User: The target is an RNA polymerase sigma factor 70 region 4 type 2 domain-containing protein from Uabimicrobium amorphum.

Target sequence: MKLYKSCSELTVQLIEYIKENPHTIDHMNDFLSRYQDAVFNFVRLSIGHYHDSLELTNKVLLTLSVKVKQIETPKKFNYLAIKIIKGEISNYWRTKKAKKRAIVQHKSESEAFAEQMLVNDHRASELFESLLIREVIEEMDDPHIRDIFLLKYRDGKNVSFIANELNISRYQVNKSLEVLHNELKKCIGE

Starting 89-residue minibinder: MEKWLLVLFEFPDKLWLVRFTDSEDPDKSQASVAYQDKNGKIKTKSAPLNGNRARITIKDGDEEYEIEISVKDGKIRVSVLRKKSRDKD

Computed backbone of the complex, before any changes:
Amino acid sequence: MKLYKSCSELTVQLIEYIKENPHTIDHMNDFLSRYQDAVFNFVRLSIGHYHDSLELTNKVLLTLSVKVKQIETPKKFNYLAIKIIKGEISNYWRTKKAKKRAIVQHKSESEAFAEQMLVNDHRASELFESLLIREVIEEMDDPHIRDIFLLKYRDGKNVSFIANELNISRYQVNKSLEVLHNELKKCIGE
Amino acid sequence: MEKWLLVLFEFPDKLWLVRFTDSEDPDKSQASVAYQDKNGKIKTKSAPLNGNRARITIKDGDEEYEIEISVKDGKIRVSVLRKKSRDKD
């Protein structure tokens, strides 16, 4: 599922069927199953925290199940989905910022978001399949960034290991990561 | 690659979405329920798995729901019990 594009013809047909048969749970389950990975990857990219991402995804999916029955133009459903996801992410950060102490003063909010999105954990392969991260990496003119990303966030390797493995300097690894973080910040920001 | 299993169902007249990951990593194994409360607001609650089972209790005004979730062979089984307030008798 690619949320940043109009719905495919198959998705439109599924939405139209659901609107005509709103009590048919099996088609709704199929519909939500098609969206759940894309929603999770979008949420996970934005908020970083694995368990909070699971909770927020579940909330978004139930909201989509209600909204899909009401949509006037099924082809535009992905725009509605993105709006709902962004709304929930905004609410999530508003709650987090209200609780934040002055510790954020050491980092900009944009930098803190980028670091949170790229949190090194064993779920980095799910983040790599995210539409946003994959497109950002593929659009970067950097021959090493794909391997740097996988080694750092899938495999949990530090910068020194990555530099040695790829036979490049630690400076080049850090620079590639800095560019990636800045590009991801643009995707999350305004 | 982890996959989330999901079940959407109606009970009694409201939608419930149960999601569950069956992962070898205990930190990833949990069940989550999304539901509409009496005011139509969507809320969530999660529980860790104990073995292949989870139990989630939902309180919504005077109503209480117990949701038992189990997974076998890649299939989710969900059982929902609605508890009413005690009658005066």

What is the site like?

Advisor: It is a helical surface covered by four binder strands. On the target, it mixes nonpolar Ile25, Leu32, Leu54, Leu61 and Leu62 with polar Gln36, Glu55 and Asn58. All structures and binding effects here are model predictions, not experimental findings.

User: If we change the binder's Ser70 to Gly and Asp87 to Tyr, do we lose affinity?

Advisor: No, predicted affinity is kept. Neither position steadily touches the target, before or after. We stay with the starting design.

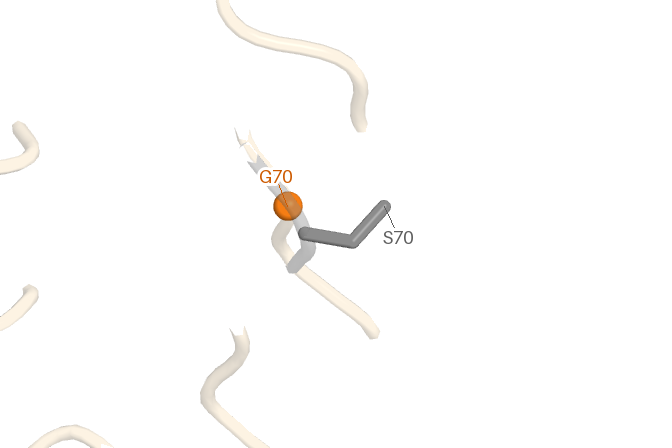
Ser70 to Gly, with no target residue near enough to draw; close-ups show old side chains gray, new ones orange and target residues blue. Each close-up shows one of several predicted models, with close polar atoms joined by dashes; the text follows the consensus of the predictions, so the two can differ.

User: Do Leu6 to His and Ala34 to Tyr leave binding unchanged?

Advisor: No, predicted binding drops sharply, with no reliable placement on the target. Leu6 in strand 1 lies against the target's Asn29, Leu32 and Ser33, and Ala34 in strand 3 against its Asn58 and Leu62. A polar histidine or bulky tyrosine may not fit these spots.

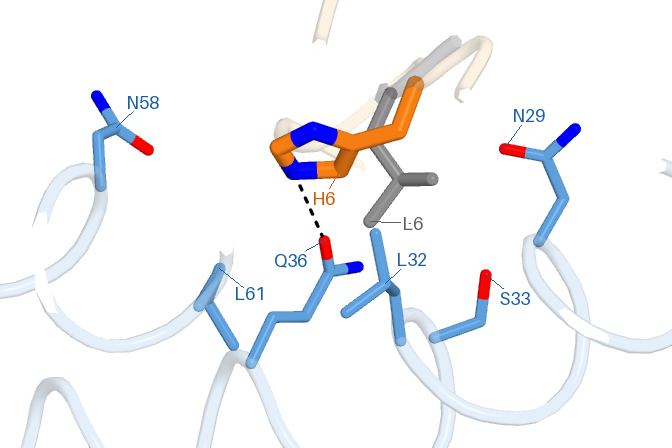
Leu6 to His, near target Asn29, Leu32 and Ser33.

User: Would Glu2 to Arg with Ala34 to Asp make binding worse or better?

Advisor: Much worse, in the prediction, and the mutant's position is uncertain. The original Glu2, in a loop, hydrogen-bonds to target Tyr50. Burying a charge beside target Leu62 could be costly, and both mutants replacing Ala34 fare badly, though neither changes it alone.

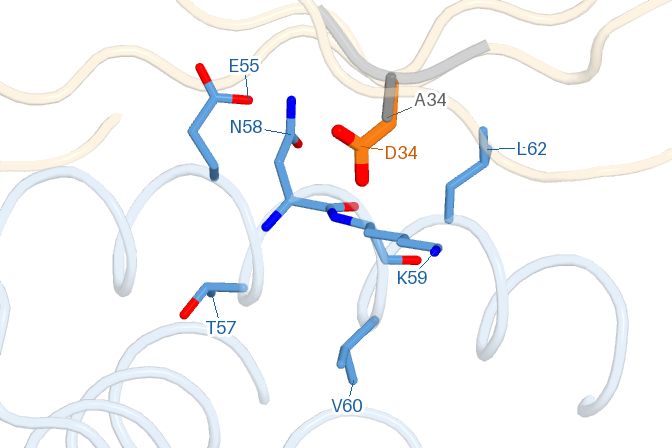
Ala34 to Asp, overlaid on the earlier pose near target Asn58 and Leu62.

User: Does the mutant with Trp4 to Arg and Val7 to Lys bind less or more avidly?

Advisor: It is predicted to bind far more avidly. In strand 1, Trp4 rests on target Leu54, whereas arginine forms a salt bridge with target Asp37 and lies against Phe40. Position 7 only grazes the target either way, so the charge pairing is the likelier cause. This mutant becomes the best design so far.

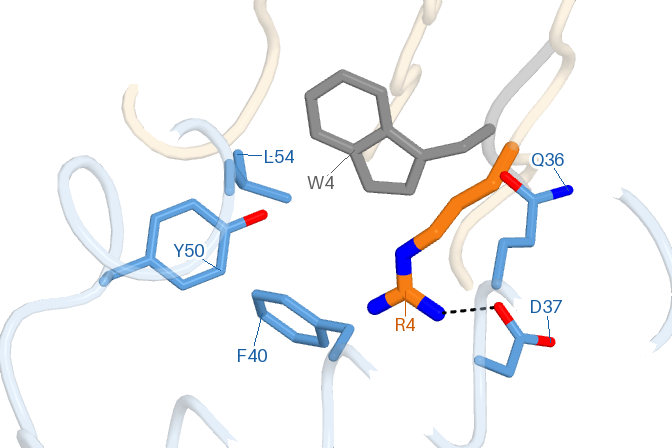
Trp4 to Arg, with target Asp37, Phe40 and Leu54.

User: What is the expected effect of Leu6 to Val and Lys28 to Arg?

Advisor: Essentially none is expected. Valine loses target Asn29 but keeps Leu32, Ser33 and Gln36, so a smaller nonpolar group seems adequate. Arginine, like lysine, rests on target Tyr50 near the like-charged Arg44. Neither substitution is carried forward.

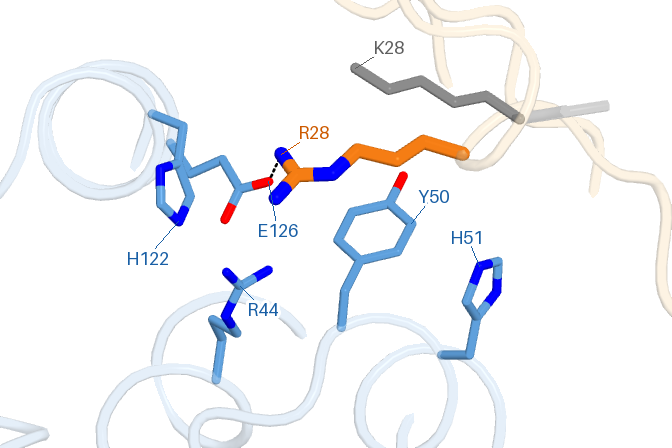
Lys28 to Arg, with target Arg44 and Tyr50.

User: If we change Glu10 to Leu and Leu15 to Val, do we lose affinity?

Advisor: Yes, predicted affinity falls steeply. Position 10 has no steady contact either way, and position 15 only brushes the target. The binder's Leu17 loses target Leu32, but the contacts hardly explain so large a drop.

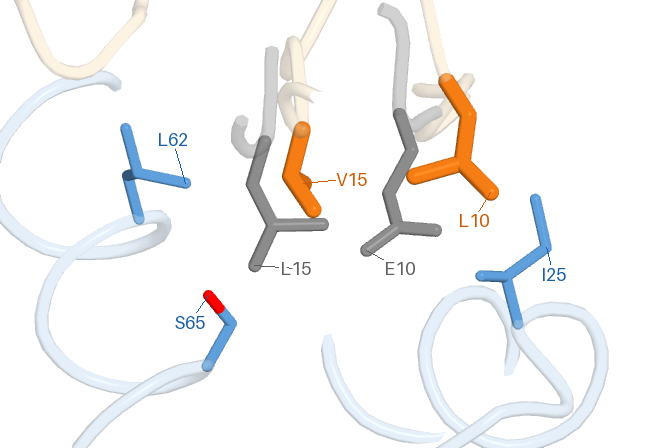
Leu15 to Val and Glu10 to Leu, with target Ile25, Leu62 and Ser65.

User: Do Phe9 to Ile and Ser32 to Val leave binding unchanged?

Advisor: No, predicted binding goes up. In strand 3, valine gives up serine's side-chain hydrogen bond to target Asn58, keeps the backbone one, and nestles against Leu54, Glu55 and Asn58. That added packing plausibly helps, since position 9 merely loses a faint contact. Both substitutions join the best design so far.

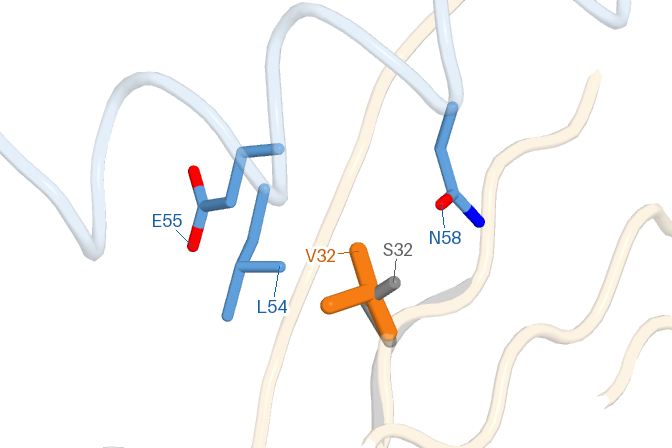
Ser32 to Val, with target Leu54, Glu55 and Asn58.

User: Would Arg4 to Val, Leu8 to Lys, Asp27 to Gln and Gln36 to Tyr make binding worse or better?

Advisor: The prediction is much worse. Valine loses the salt bridge to target Asp37, and Gln27 loses a backbone hydrogen bond to target His51. Lysine abandons Leu8's nonpolar patch on the target: Ile25, Met28 and Leu32. Tyrosine gains target Leu62 and Val66, apparently too little to compensate.

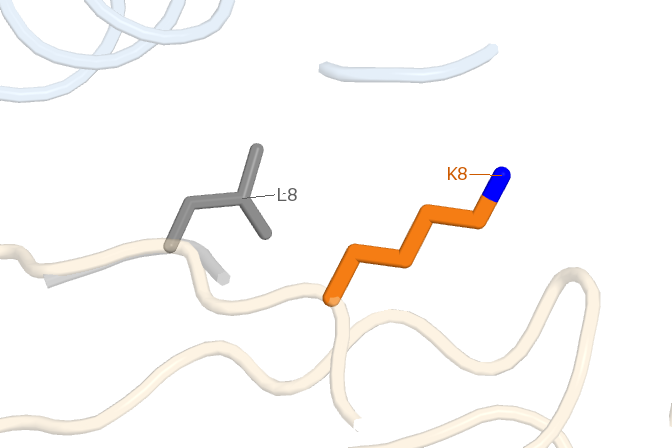
Leu8 to Lys, with the old binder overlaid on the new pose and no target residue near enough to draw.

User: Does the mutant with Leu15 to Gln and Thr44 to Ala bind less or more avidly than the best design so far?

Advisor: About equally avidly, as modelled. Glutamine gains a hydrogen bond to target Ser65. Alanine, in strand 4, loses one to target Glu55 but still touches Glu55 and Lys59. These effects may cancel, and neither substitution is adopted here.

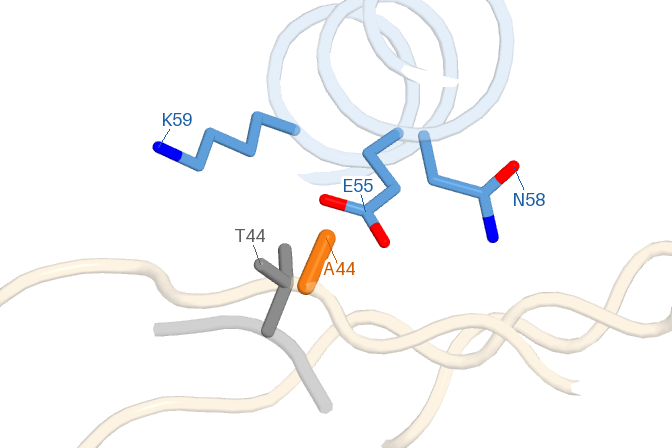
Thr44 to Ala, with target Glu55 and Lys59.

User: What should we expect from Arg4 to Lys, Leu17 to Met, Ile42 to Leu and Thr44 to Leu?

Advisor: Binding is expected to diminish greatly, and no dependable pose emerges. All four original residues touch the target, including Leu17 in strand 2, against target Asn58, Leu61 and Leu62. Shape may matter even where charge or greasiness is preserved, but no single substitution can be blamed.

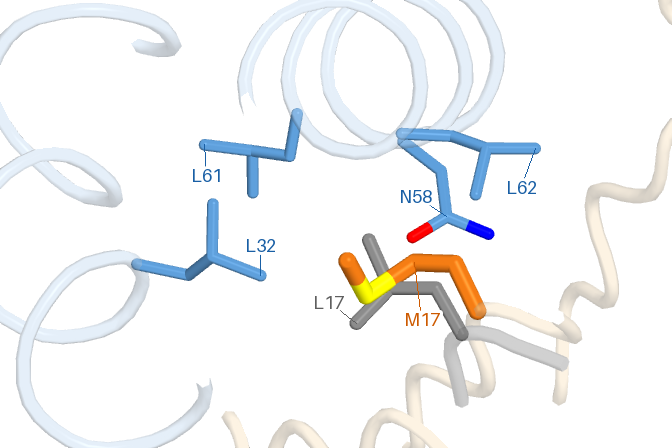
Leu17 to Met, with target Asn58, Leu61 and Leu62.

User: If we change Leu17 to Ile and Val33 to Ile, do we lose affinity?

Advisor: Yes, predicted affinity falls a long way. Ile17 touches target Leu32, Leu61 and Leu62 but loses the backbone hydrogen bond and packing with Asn58. The binder's Arg19 also loses its hydrogen bonds to the target. Position 33 stays peripheral, so branching near the backbone at 17 may unsettle the strand.

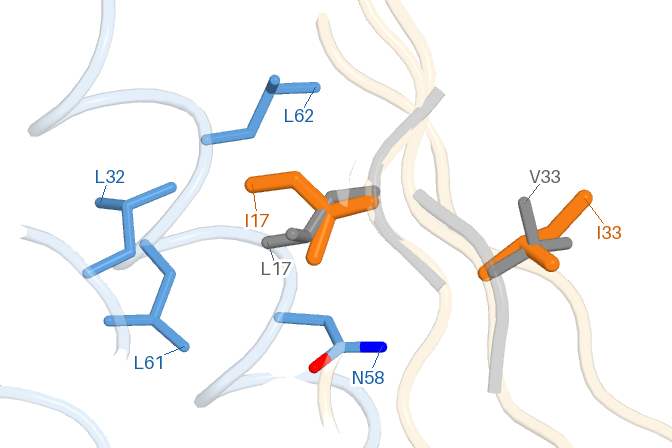
Leu17 to Ile and Val33 to Ile, with target Leu32, Asn58, Leu61 and Leu62.

User: Do Arg4 to Asp and Leu17 to Asn leave binding unchanged?

Advisor: No, predicted binding goes far down, without a trustworthy pose. Aspartate could repel target Asp37, and asparagine would put a polar group against the target's leucines.

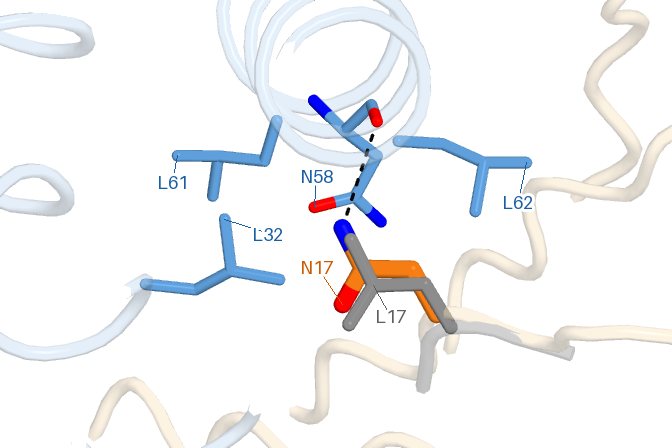
Leu17 to Asn, with target Leu32, Leu61 and Leu62.

User: Would Arg4 to Gln, Leu6 to Tyr, Ile42 to Leu and Lys45 to Arg make binding worse or better?

Advisor: Far worse, as computed. Glutamine keeps target Phe40 and hydrogen-bonds to Gln36, but cannot form the salt bridge. Tyrosine loses target Leu32, leucine loses target Thr63, and position 45 contributes little either way. Several losses probably add up.

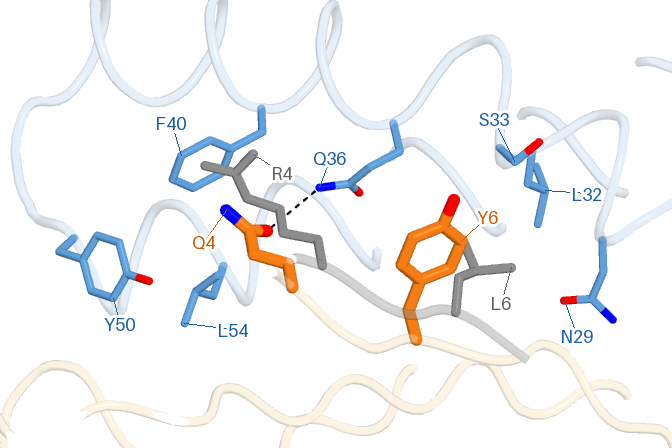
Leu6 to Tyr and Arg4 to Gln, with target Leu32, Gln36 and Phe40.

User: Does the mutant with Leu8 to Ile and Val32 to Ala bind less or more avidly?

Advisor: Less avidly, by prediction. Isoleucine keeps target Ile25 and Met28 but trades Leu32 for packing on Asn29. Alanine loses target Leu54 and Glu55 and scarcely reaches Asn58. This fits the idea that valine fills useful space, though either substitution could contribute.

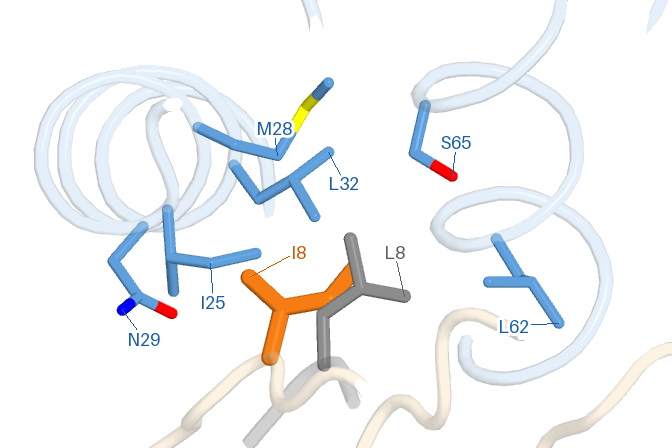
Leu8 to Ile, with target Ile25, Met28, Asn29 and Leu32.

User: What is the expected effect of Phe11 to Tyr, Arg19 to Thr, Ile42 to Val and Thr44 to Ala?

Advisor: They are expected to enhance binding. In strand 2, threonine keeps a hydrogen bond to target Asn58 while giving up arginine's bonds to Gln36 and Leu54. Val42 retains only target Lys59, Ala44 loses its hydrogen bond to target Glu55, and position 11 stays off the interface.

Meanwhile, the binder's Leu6 regains target Asn29, and Leu17 regains target Leu32. Smaller side chains may let the sheet settle closer, but the credit cannot be divided. All four enter the best design so far.

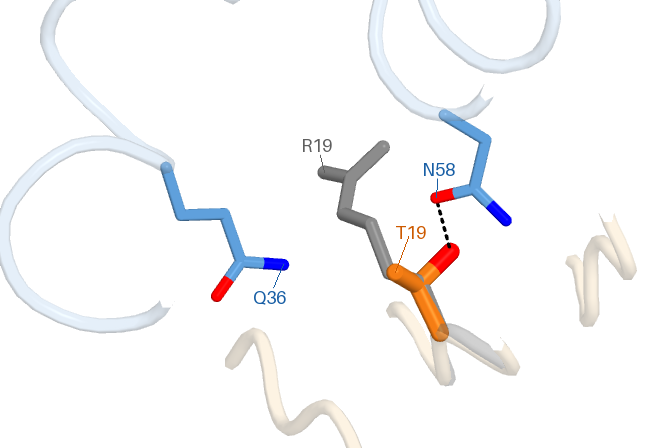
Arg19 to Thr, with the old binder overlaid on the new pose near target Gln36 and Asn58.

User: If we change Asp22 to Lys and Gln30 to Ile, do we lose affinity?

Advisor: No, predicted affinity holds. Position 22 makes no lasting contact, and isoleucine covers target His51 and Leu54 much as glutamine does. Neither substitution is retained.

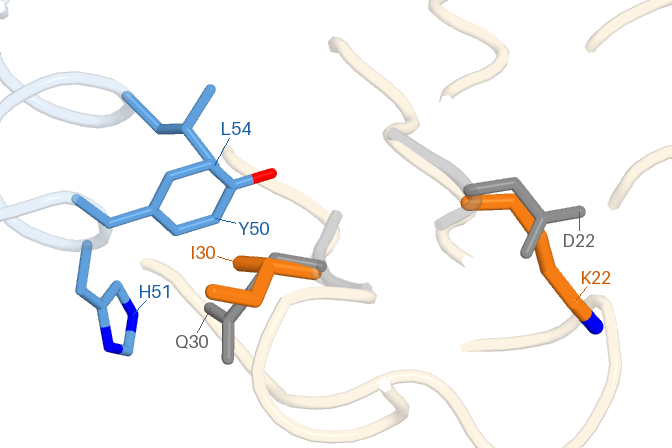
Gln30 to Ile and Asp22 to Lys, with target His51 and Leu54.

User: Do Glu2 to Asp and Tyr35 to Phe leave binding unchanged?

Advisor: Yes, predicted binding is about the same. The shorter aspartate loses packing on target Tyr50 but keeps the hydrogen bond, and either ring at 35 just skims target Leu62. The best design so far stands.

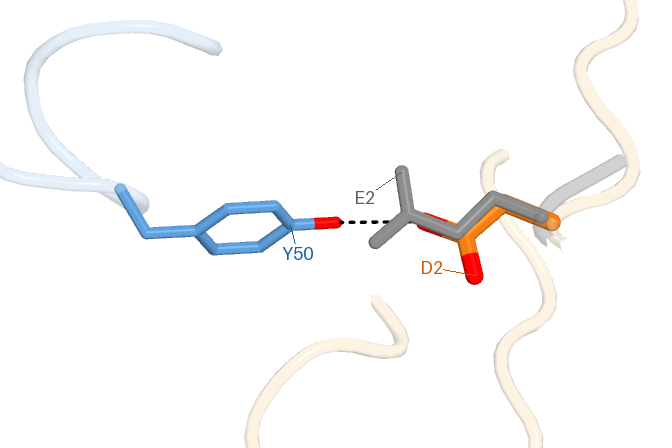
Glu2 to Asp, with target Tyr50.

User: Would Arg4 to Ile and Gln36 to Leu make binding worse or better?

Advisor: Worse, in the model. Isoleucine leaves target Asp37 and Phe40 for Gln36 and Leu54, and the binder's Thr19 loses target Asn58. The binder's position 36 remains marginal, so the missing salt bridge is a likely cause.

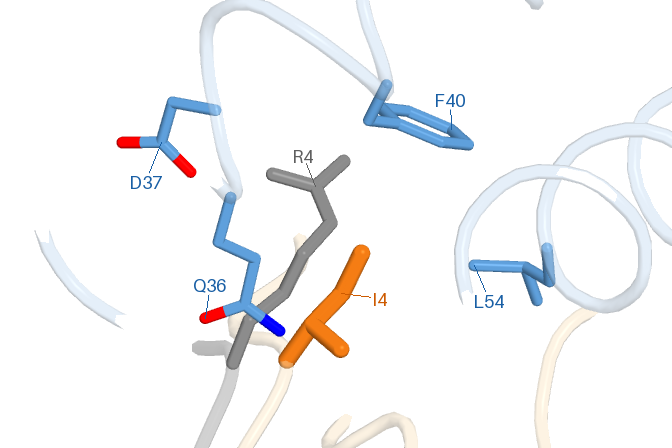
Arg4 to Ile, with target Gln36, Asp37, Phe40 and Leu54.

User: Which design is best overall?

Advisor: The one carrying Trp4 to Arg, Val7 to Lys, Phe9 to Ile, Phe11 to Tyr, Arg19 to Thr, Ser32 to Val, Ile42 to Val and Thr44 to Ala. It is predicted to bind far better than the start, with a confidently modelled interface.

Final sequence: MEKRLLKLIEYPDKLWLVTFTDSEDPDKSQAVVAYQDKNGKVKAKSAPLNGNRARITIKDGDEEYEIEISVKDGKIRVSVLRKKSRDKD

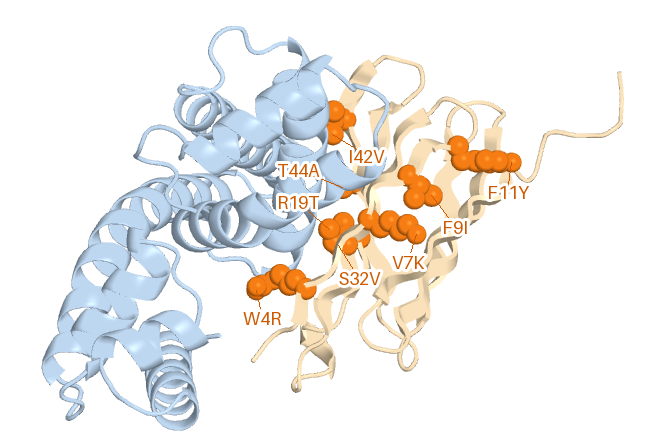
The final complex, with the target pale blue, the binder pale orange and side chains that differ from the start as orange spheres.

User: What does this target want from a binder?

Advisor: The predictions favor arginine at binder position 4, pairing with target Asp37 and lying on Phe40. They favor leucines at 6, 8 and 17 over the target's nonpolar stretch of Ile25, Met28, Leu32, Leu61 and Leu62, with valine tolerated at 6. Around the target's Leu54, Glu55, Asn58 and Lys59, they favor compact binder residues: Thr19 for hydrogen bonding, and Val32, Ala34, Val42 and Ala44 for packing.

They disfavor replacing the binder's Arg4 or Leu17, putting polar or aromatic groups at 6, charge at 8, and bulk or charge at 34. Since every mutant combines substitutions, these preferences remain inferences.